The target is bacteriohemerythrin from Pseudomonadota, a member of a family of oxygen-binding iron proteins. The site lies mostly on its helices, and the binder is a helical minibinder of 82 residues.

Target sequence: MSKLDWNPARHALASGPMDDAHQEFLTLTNILAASDDEDEIRSLQQLLAHCEAHFAQEEFWMRESGIVGAENHQRDHEGVVSLLQSALSDLKRGQHGAGRELTESLGDWFQHHSSTMDAALAFQMQQFARSQPPESIPSIG

Starting binder: SSEEEEEIRRLLDELEELIARAKAKMLEGKEGELAELLEEIVELANKLLAKAEGMPDVMKDKVQSYAQGAQALVQAFEEALQ

The two are predicted to dock like this:
């Protein structure tokens, strides 16, 4: 399960919020992989909710940074959400293991997706931030 | 065939290796070596797409995703090299 263990040399993108979200993705995927039938639905729901929130955050960053290829990146996200939703439906119909069976392919997907599309996004966010004037200090509120 | 499938899996592993090397060169600031690696990545991605044309949809979709990810990384790095 080396692809599901956080490894800074392979996985870190030098974006704190993105690296945090990716660590949580791996944690939740491992929890799902280790779940029994009683916990499988809850574990899958937690992973799906995290993916939805994290992908929405990345899509916001894509819009702000103006990265080219955002449509393909978003489509890749939609594919994962669709797989998780389908597995959740299967579990609710009593097909135990439908979520656990996804965890190996999710690890393969994460390894490639994070090392390419997310790395490009993290890099573009860094370049975009360098081209922006300093923002005002927020008011105390 | 299973022989073509194994060849595609080997080439996907090679693509990931080239991507890892390109990311390392970007961090080290070795622009000339990076540009050569980016060309190799594009060539391998195109080769993979061509080999996948005769494969089942599951394999074609996988190769498409890998190639699109590689191309996104190459584009971002090439823009930084200008």
């Amino acid at each position: 399960m080396s692809k599901l263990d956080w490894n800074p040399a392979r996985h870190a993108l030098a974006s704190g919020p993105m690296d945090d979200a990716h660590q949580e993705f791996l944690t939740l995927t491992n929890i799902l992989a280790a779940s029994d039938d009683e916990d499988e639905i809850r574990s899958l729901q937690q992973l799906l909710a995290h993916c939805e929130a994290h992908f929405a955050q990345e899509e916001f960053w894509m819009r702000e940074s103006g990265i080219v290829g955002a449509e393909n990146h978003q489509r890749d996200h939609e594919g994962v959400v669709s797989l998780l939703q389908s597995a959740l439906s299967d579990l609710k119909r009593g097909q135990h293991g439908a979520g656990r069976e996804l965890t190996e392919s999710l690890g393969d997907w994460f390894q490639h997706h994070s090392s390419t599309m997310d790395a490009a996004l993290a890099f573009q966010m860094q370049q975009f931030a360098r081209s922006q004037p300093p923002e005002s200090i927020p008011s105390i509120g | 065939s299973s022989e073509e499938e194994e060849e595609i899996r080997r080439l996907l592993d090679e693509l990931e290796e080239l991507i890892a090397r390109a990311k390392a060169k970007m961090l080290e600031g070795k622009e000339g070596e990076l540009a050569e690696l980016l060309e190799e990545i594009v060539e391998l991605a195109n080769k993979l797409l061509a080999k996948a044309e005769g494969m089942p949809d599951v394999m074609k979709d996988k190769v498409q995703s890998y190639a699109q990810g590689a191309q996104a990384l190459v584009q971002a790095f090439e823009e930084a090299l200008q």

At the outset, the binder's first and third helices meet a surface that includes target Asn72, Asp76, His112, Thr116, Ala119, Ala120 and Phe123. Every substitution below is in the binder. All structures and binding effects here are computed predictions, and none is an experimental finding.

Problem: Binder Lys23 grazes target Arg10 and Ser115, and binder Gln68 rests against target Asn72. Does the K23S, Q68D mutant bind more tightly or more loosely than the start?

Solution: More tightly, as predicted, making it the running best. Both new residues make only faint contact, but the binder shifts, bringing its Leu27 against target Leu13, Ala122 and Phe123. That repositioning may help, though neither substitution can be credited alone.

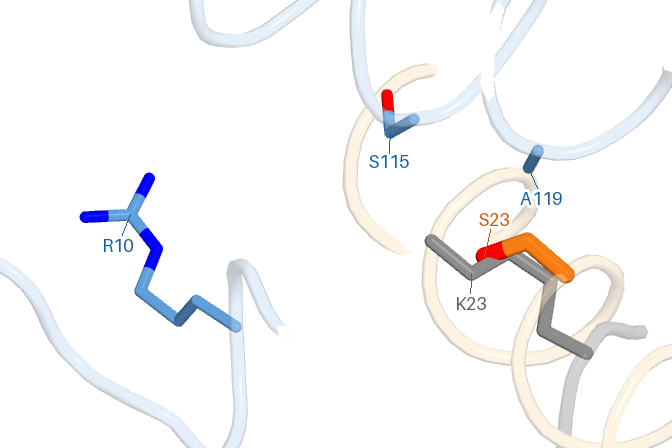
K23S, with the old side chain gray, the new one orange, and target Arg10, Ser115 and Ala119 blue. Dashes in these pictures mark polar contacts in a single prediction; the description keeps to bonds found in a majority of the models.

Problem: Binder Ala72 lies against target Met117, while binder Glu79 brushes target Val68 and its surroundings. Do A72Q and E79T strengthen, weaken or preserve binding?

Solution: They weaken it, by this estimate, and are dropped. Gln72 hydrogen-bonds to the backbone of target Gly69, but Thr79 has no lasting contact, and a shift costs binder Leu27 its packing. The losses may outweigh the new bond.

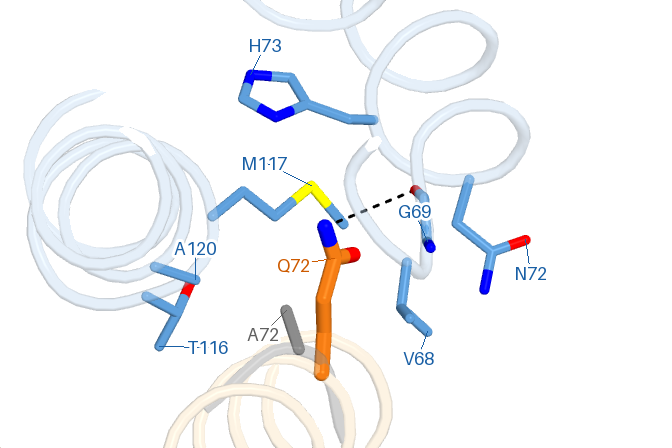
A72Q beside target Gly69, Asn72 and Met117.

Problem: Binder Ser23 skims target Ser115 and Ala119, and binder Glu31, on the second helix, skims target Phe123 and Gln127. Is binding preserved, improved or reduced following S23T and E31D?

Solution: Preserved, in the model, so the running best stays. Thr23 bonds to the backbone of target Ser115 and meets Ala119, while Asp31 loses touch. These added contacts bring no evident net gain.

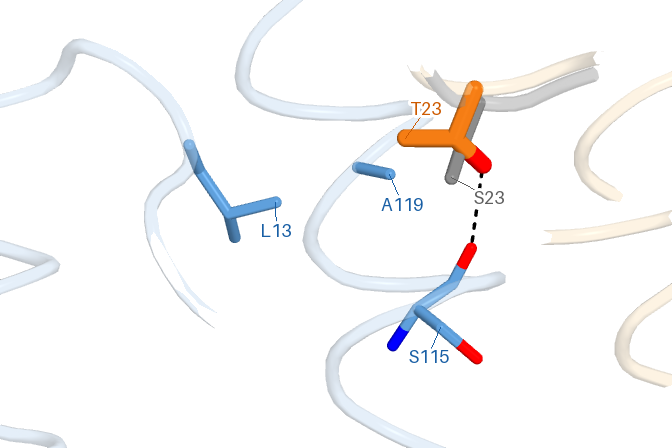
S23T beside target Leu13, Ser115 and Ala119.

Problem: On the binder's third helix, Ser65 grazes target His112, Tyr66 leans on it, Gly69 skims target Thr116 and Met117, and Leu73 sits against target Thr116 and Ala120. Is binding tighter or looser with S65Y, Y66N, G69Y and L73W?

Solution: Far looser, by prediction, and the mutant is discarded. It cannot be placed reliably on the target. Large rings at binder positions 69 and 73 may crowd a close fit, but the four effects cannot be separated.

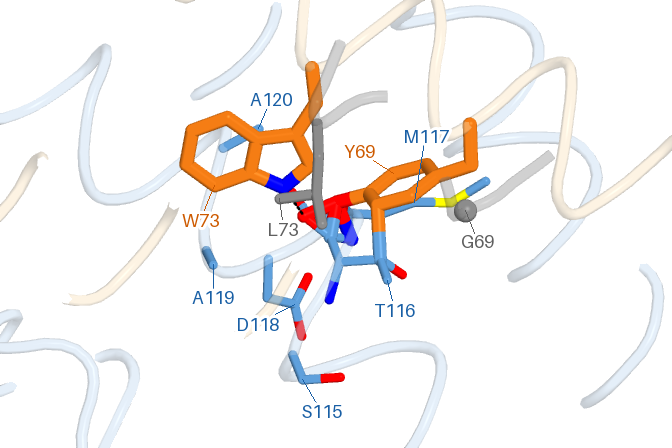
L73W and G69Y beside target Thr116, Met117, Ala119 and Ala120.

Problem: Binder Ala72 still lies against target Met117. What is your estimate for A72N: stronger, weaker or unchanged binding?

Solution: Stronger, by this estimate, giving a new running best. Binder Asn72 keeps the Met117 contact and hydrogen-bonds to target Asn72 and the backbone of target Gly69. The binder shifts, its Ser65 bonding to target Asp76 as its Leu27 lets go. A short amide seems well sized to link the target's loop and neighboring helix.

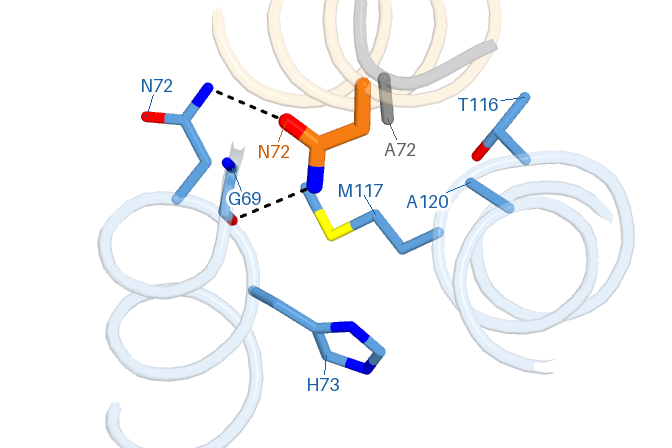
A72N beside target Gly69, Asn72 and Met117.

Problem: Binder Glu78, on the third helix, has no regular partner on the target. Does E78A leave binding preserved, improved or reduced?

Solution: Preserved, as computed, and the running best stands. Ala78 also stays clear, which probably explains the indifference, although binder Glu79 now meets target Val68.

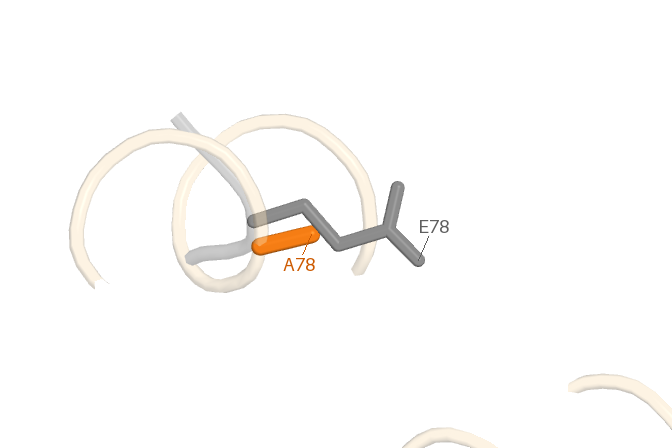
E78A, with no target residue close enough to draw.

Problem: Binder Glu16 and Ser65 hydrogen-bond to target His112 and Asp76, respectively. Binder Asp68 forms a salt bridge with target Arg75, and binder Leu73 covers target Ala119 and Ala120. Does the E16S, S65L, D68E, L73I mutant bind more tightly or more loosely?

Solution: More loosely, the model predicts, so it is set aside. Ser16 bonds to target Ser115, Leu65 finds packing and Ile73 keeps both alanines. However, the binder shifts, losing the Asp76 bond, the Arg75 bridge and its Asn72 hydrogen bonds. New first-helix contacts apparently cannot replace that polar network.

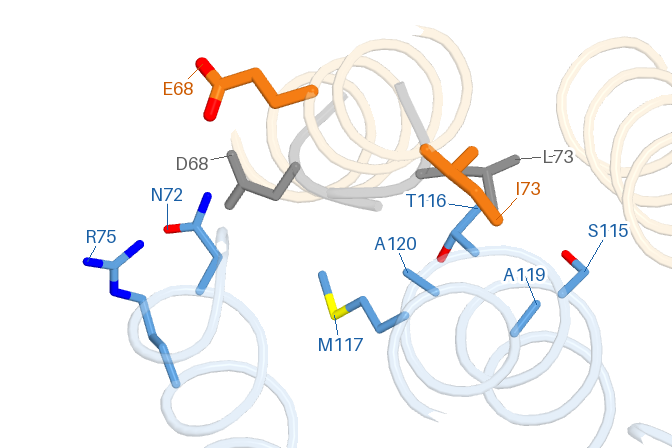
L73I and D68E beside target Asn72, Arg75, Ala119 and Ala120.

Problem: In the running best, neither Ser23 nor Glu78 keeps in touch with the target. Would you expect S23K with E78A to strengthen, weaken or preserve binding?

Solution: They strengthen predicted binding, and both are carried forward. Lys23, the starting residue restored, hydrogen-bonds to the backbone of target Ser115, while Ala78 stays clear. Since E78A alone is neutral, lysine's long reach is the likelier cause.

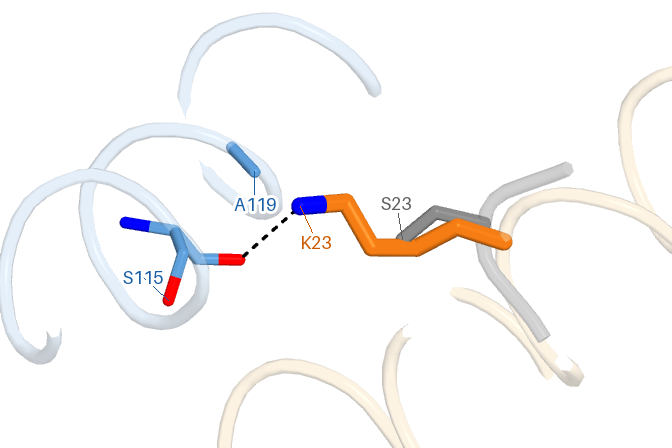
S23K beside target Ser115 and Ala119.

Problem: Binder Ser65 bonds to target Asp76, and binder Glu79 brushes target Val68 and Gln124. Is binding preserved, improved or reduced following S65T and E79D?

Solution: Greatly reduced, in the prediction, and neither is kept. Thr65 loses the hydrogen bond, while Asp79 retains the same faint contacts. Threonine's extra methyl may misalign the hydroxyl, though E79D could share the blame.

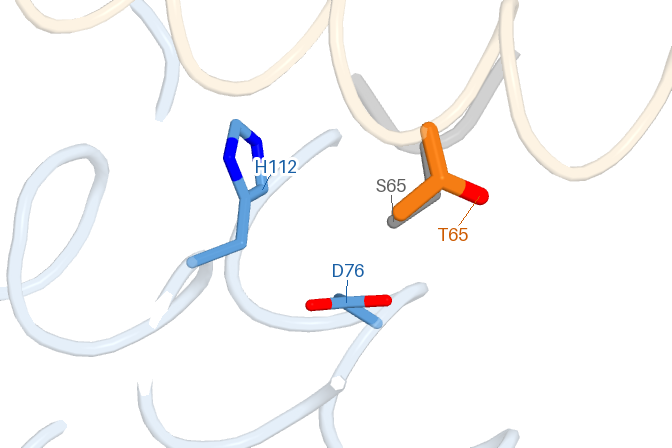
S65T beside target Asp76 and His112.

Problem: Binder Leu12, on the first helix, makes no lasting target contact. Does the L12F mutant bind more tightly or more loosely?

Solution: Neither; it is predicted to bind about as well, and the running best stays. Phe12 is also out of contact, so its ring presumably adds nothing to the interface.

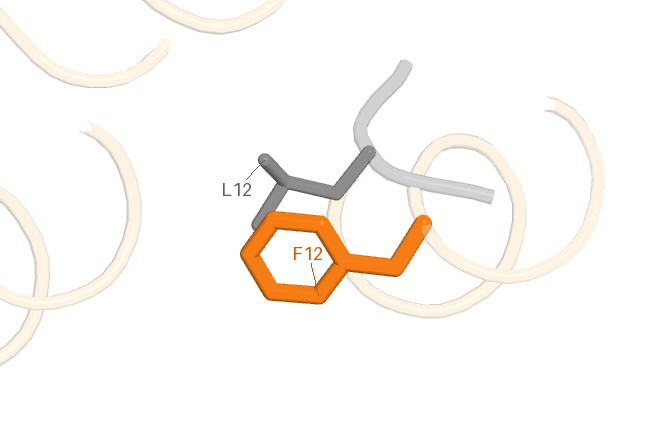
L12F, with no target residue near enough to show.

Problem: On the binder's first helix, Ile19 rests on target Thr116, while Leu12, Ala20 and Leu27 have no stable target partners. Do L12F, I19V, A20E and L27A strengthen, weaken or preserve binding?

Solution: They strengthen it, by this estimate, and all four enter the running best. Val19 and Glu20 only graze the target, and Phe12 and Ala27 stay clear. Binder Glu16 switches its bond from target His112 to Gln111, binder Tyr66 gains target Thr116, and binder Asn72 leaves target Met117. These contacts do not clearly explain the gain.

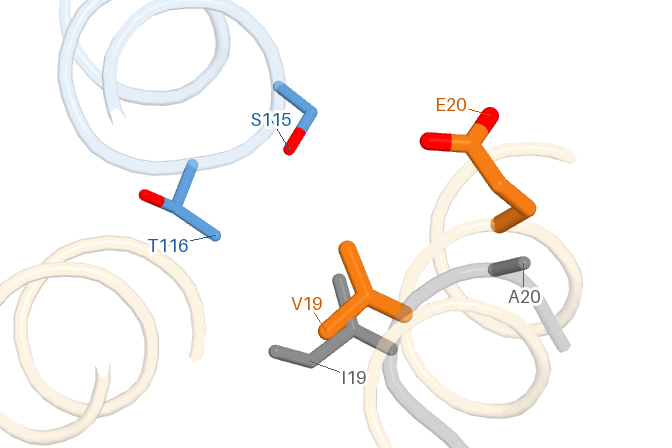
I19V and A20E beside target Ser115 and Thr116.

Problem: Binder Gly54 sits in a loop away from the target. Is binding preserved, improved or reduced by G54S?

Solution: Preserved, as modelled, so glycine stays. Ser54 is likewise remote, and binder Glu16 trades target Gln111 for His112, apparently an even exchange.

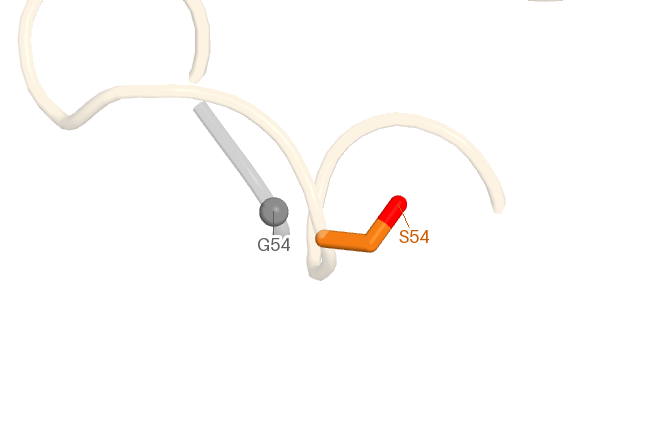
G54S, with no target residue within drawing distance.

Problem: Binder Glu16 bonds to target Gln111, and binder Asp68 pairs with target Arg75. Binder Gly69 skims target Thr116 and Met117, and binder Ala76 nestles against target Ala120 and Gln124. Is binding tighter or looser with E16A, D68S, G69T and A76M?

Solution: Far looser, by prediction, and the mutant is dropped. No dependable bound arrangement emerges. Removing two polar links while enlarging two small interface residues could explain this, but no single cause is isolated.

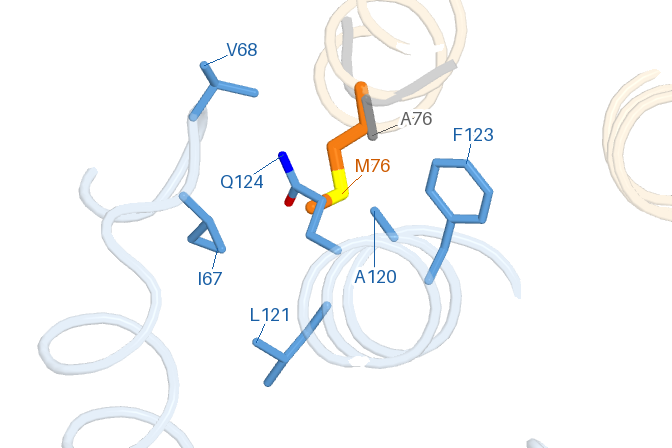
A76M laid onto the earlier design's pose, beside target Ile67, Ala120, Phe123 and Gln124.

Problem: Binder Ala76 touches target Ala120 and Gln124. Does A76V alone strengthen, weaken or preserve binding?

Solution: It preserves it, by this estimate, and is not adopted. Val76 meets target Ile67, Ala120 and Phe123, but the bond between binder Asn72 and target Asn72 disappears, perhaps cancelling the extra packing.

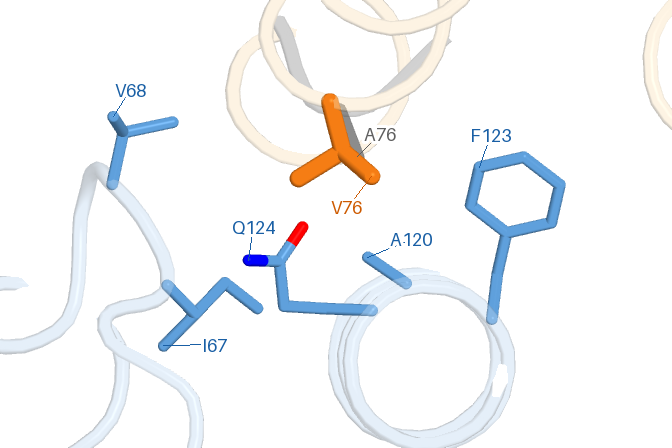
A76V beside target Ile67, Ala120 and Phe123.

Problem: Binder Glu16 bonds to target Gln111, and binder Lys62 forms a salt bridge with target Asp108. Binder Ala76 meets target Ala120 and Gln124, and binder Phe77 meets target Phe123. Is binding preserved, improved or reduced following E16D, K62Q, A76S and F77Y?

Solution: Preserved, in the model, leaving the running best unchanged. Asp16 bonds to target His112, Ser76 keeps Gln124, and Tyr77 keeps Phe123. Gln62 loses the salt bridge, which suggests that it is dispensable or compensated here.

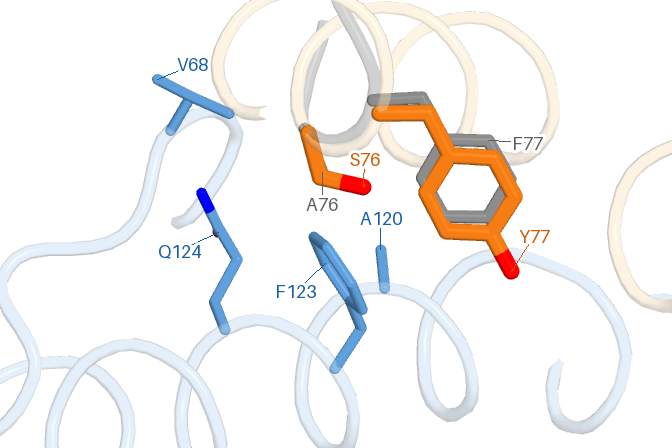
A76S and F77Y beside target Ala120, Phe123 and Gln124.

Problem: Binder Val58, on the third helix, lies clear of the target, while binder Ala76 contacts target Ala120 and Gln124. Does the V58K, A76V mutant bind more tightly or more loosely?

Solution: Neither, as computed, and the running best stands. Lys58 finds no partner, and Val76 again reaches target Ile67 and Phe123. Binder Asn72 gains a bond to the backbone of target Val68, possibly offsetting the loss of binder Asp68's salt bridge.

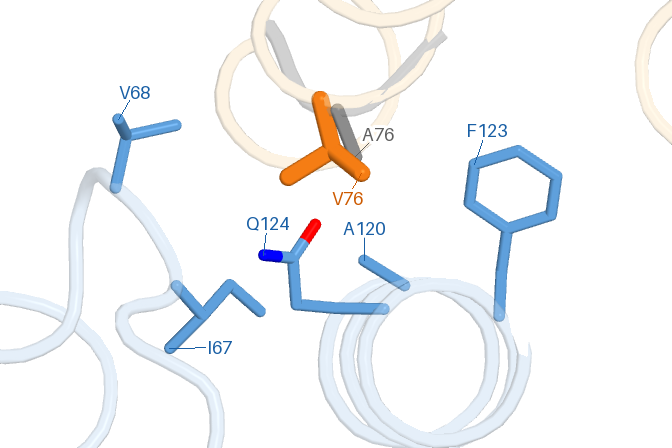
A76V beside target Ile67, Val68, Ala120 and Phe123.

Problem: Binder Ala70 lightly touches target Thr116, and binder Ala76 sits against target Ala120 and Gln124. Do A70K and A76T strengthen, weaken or preserve binding?

Solution: They weaken it sharply, by this estimate, and are discarded. Lys70 presses on target Thr116, and Thr76 on target Ala120 and Phe123. Binder Tyr66 loses Thr116, and binder Glu16 loses its Gln111 bond. Because position 76 tolerates valine and serine in other mutants, crowding by lysine is the likelier, though unproven, cause.

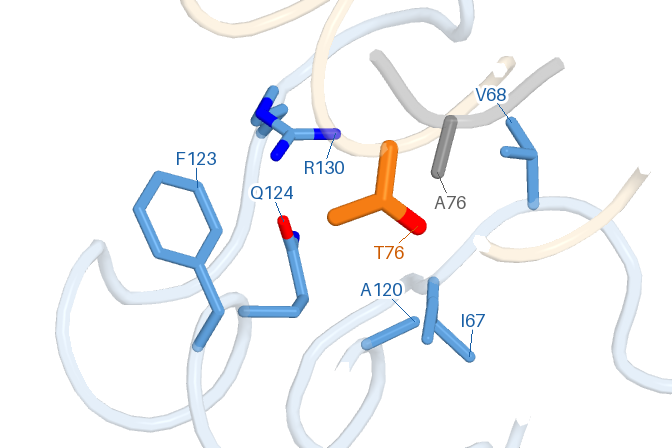
A76T beside target Ala120, Phe123 and Gln124.

The best design overall carries L12F, I19V, A20E, L27A, Q68D, A72N and E78A, with its original Lys23 restored. It is predicted to bind far better than the start, through a confidently modelled interface.

Final binder: SSEEEEEIRRLFDELEELVERAKAKMAEGKEGELAELLEEIVELANKLLAKAEGMPDVMKDKVQSYADGAQNLVQAFAEALQ

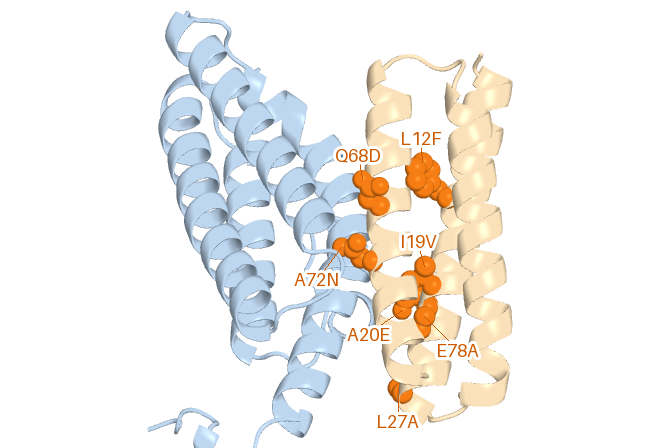
The final complex, with the target pale blue, the binder pale orange and side chains that differ from the start as orange spheres.

Against this target, the predictions favor a third helix that combines short polar side chains with a hydrophobic patch. The polar part has binder Ser65 bonding to target Asp76, binder Asp68 pairing with target Arg75, and binder Asn72, the only substitution to help on its own, linking target Asn72 and the target Gly69 backbone. For packing, binder Tyr66 lays a ring on target His112 and Thr116, binder Leu73 covers target Ala119 and Ala120, and binder Met26, Phe77 and Ala80 gather around target Phe123. Alanine or valine suits binder position 76. From the first helix, the long polar side chains of Lys23 and Glu16 reach the target Ser115 backbone and target Gln111 or His112, respectively.

The predictions disfavor mutants that replace binder Ser65, dismantle the polar network, or add bulk at binder Gly69 and Ala70, close to target Thr116. Each of these cautions rests on substitutions made in combination. Single changes away from the interface leave predicted binding about the same, and an added contact is no guarantee of a gain.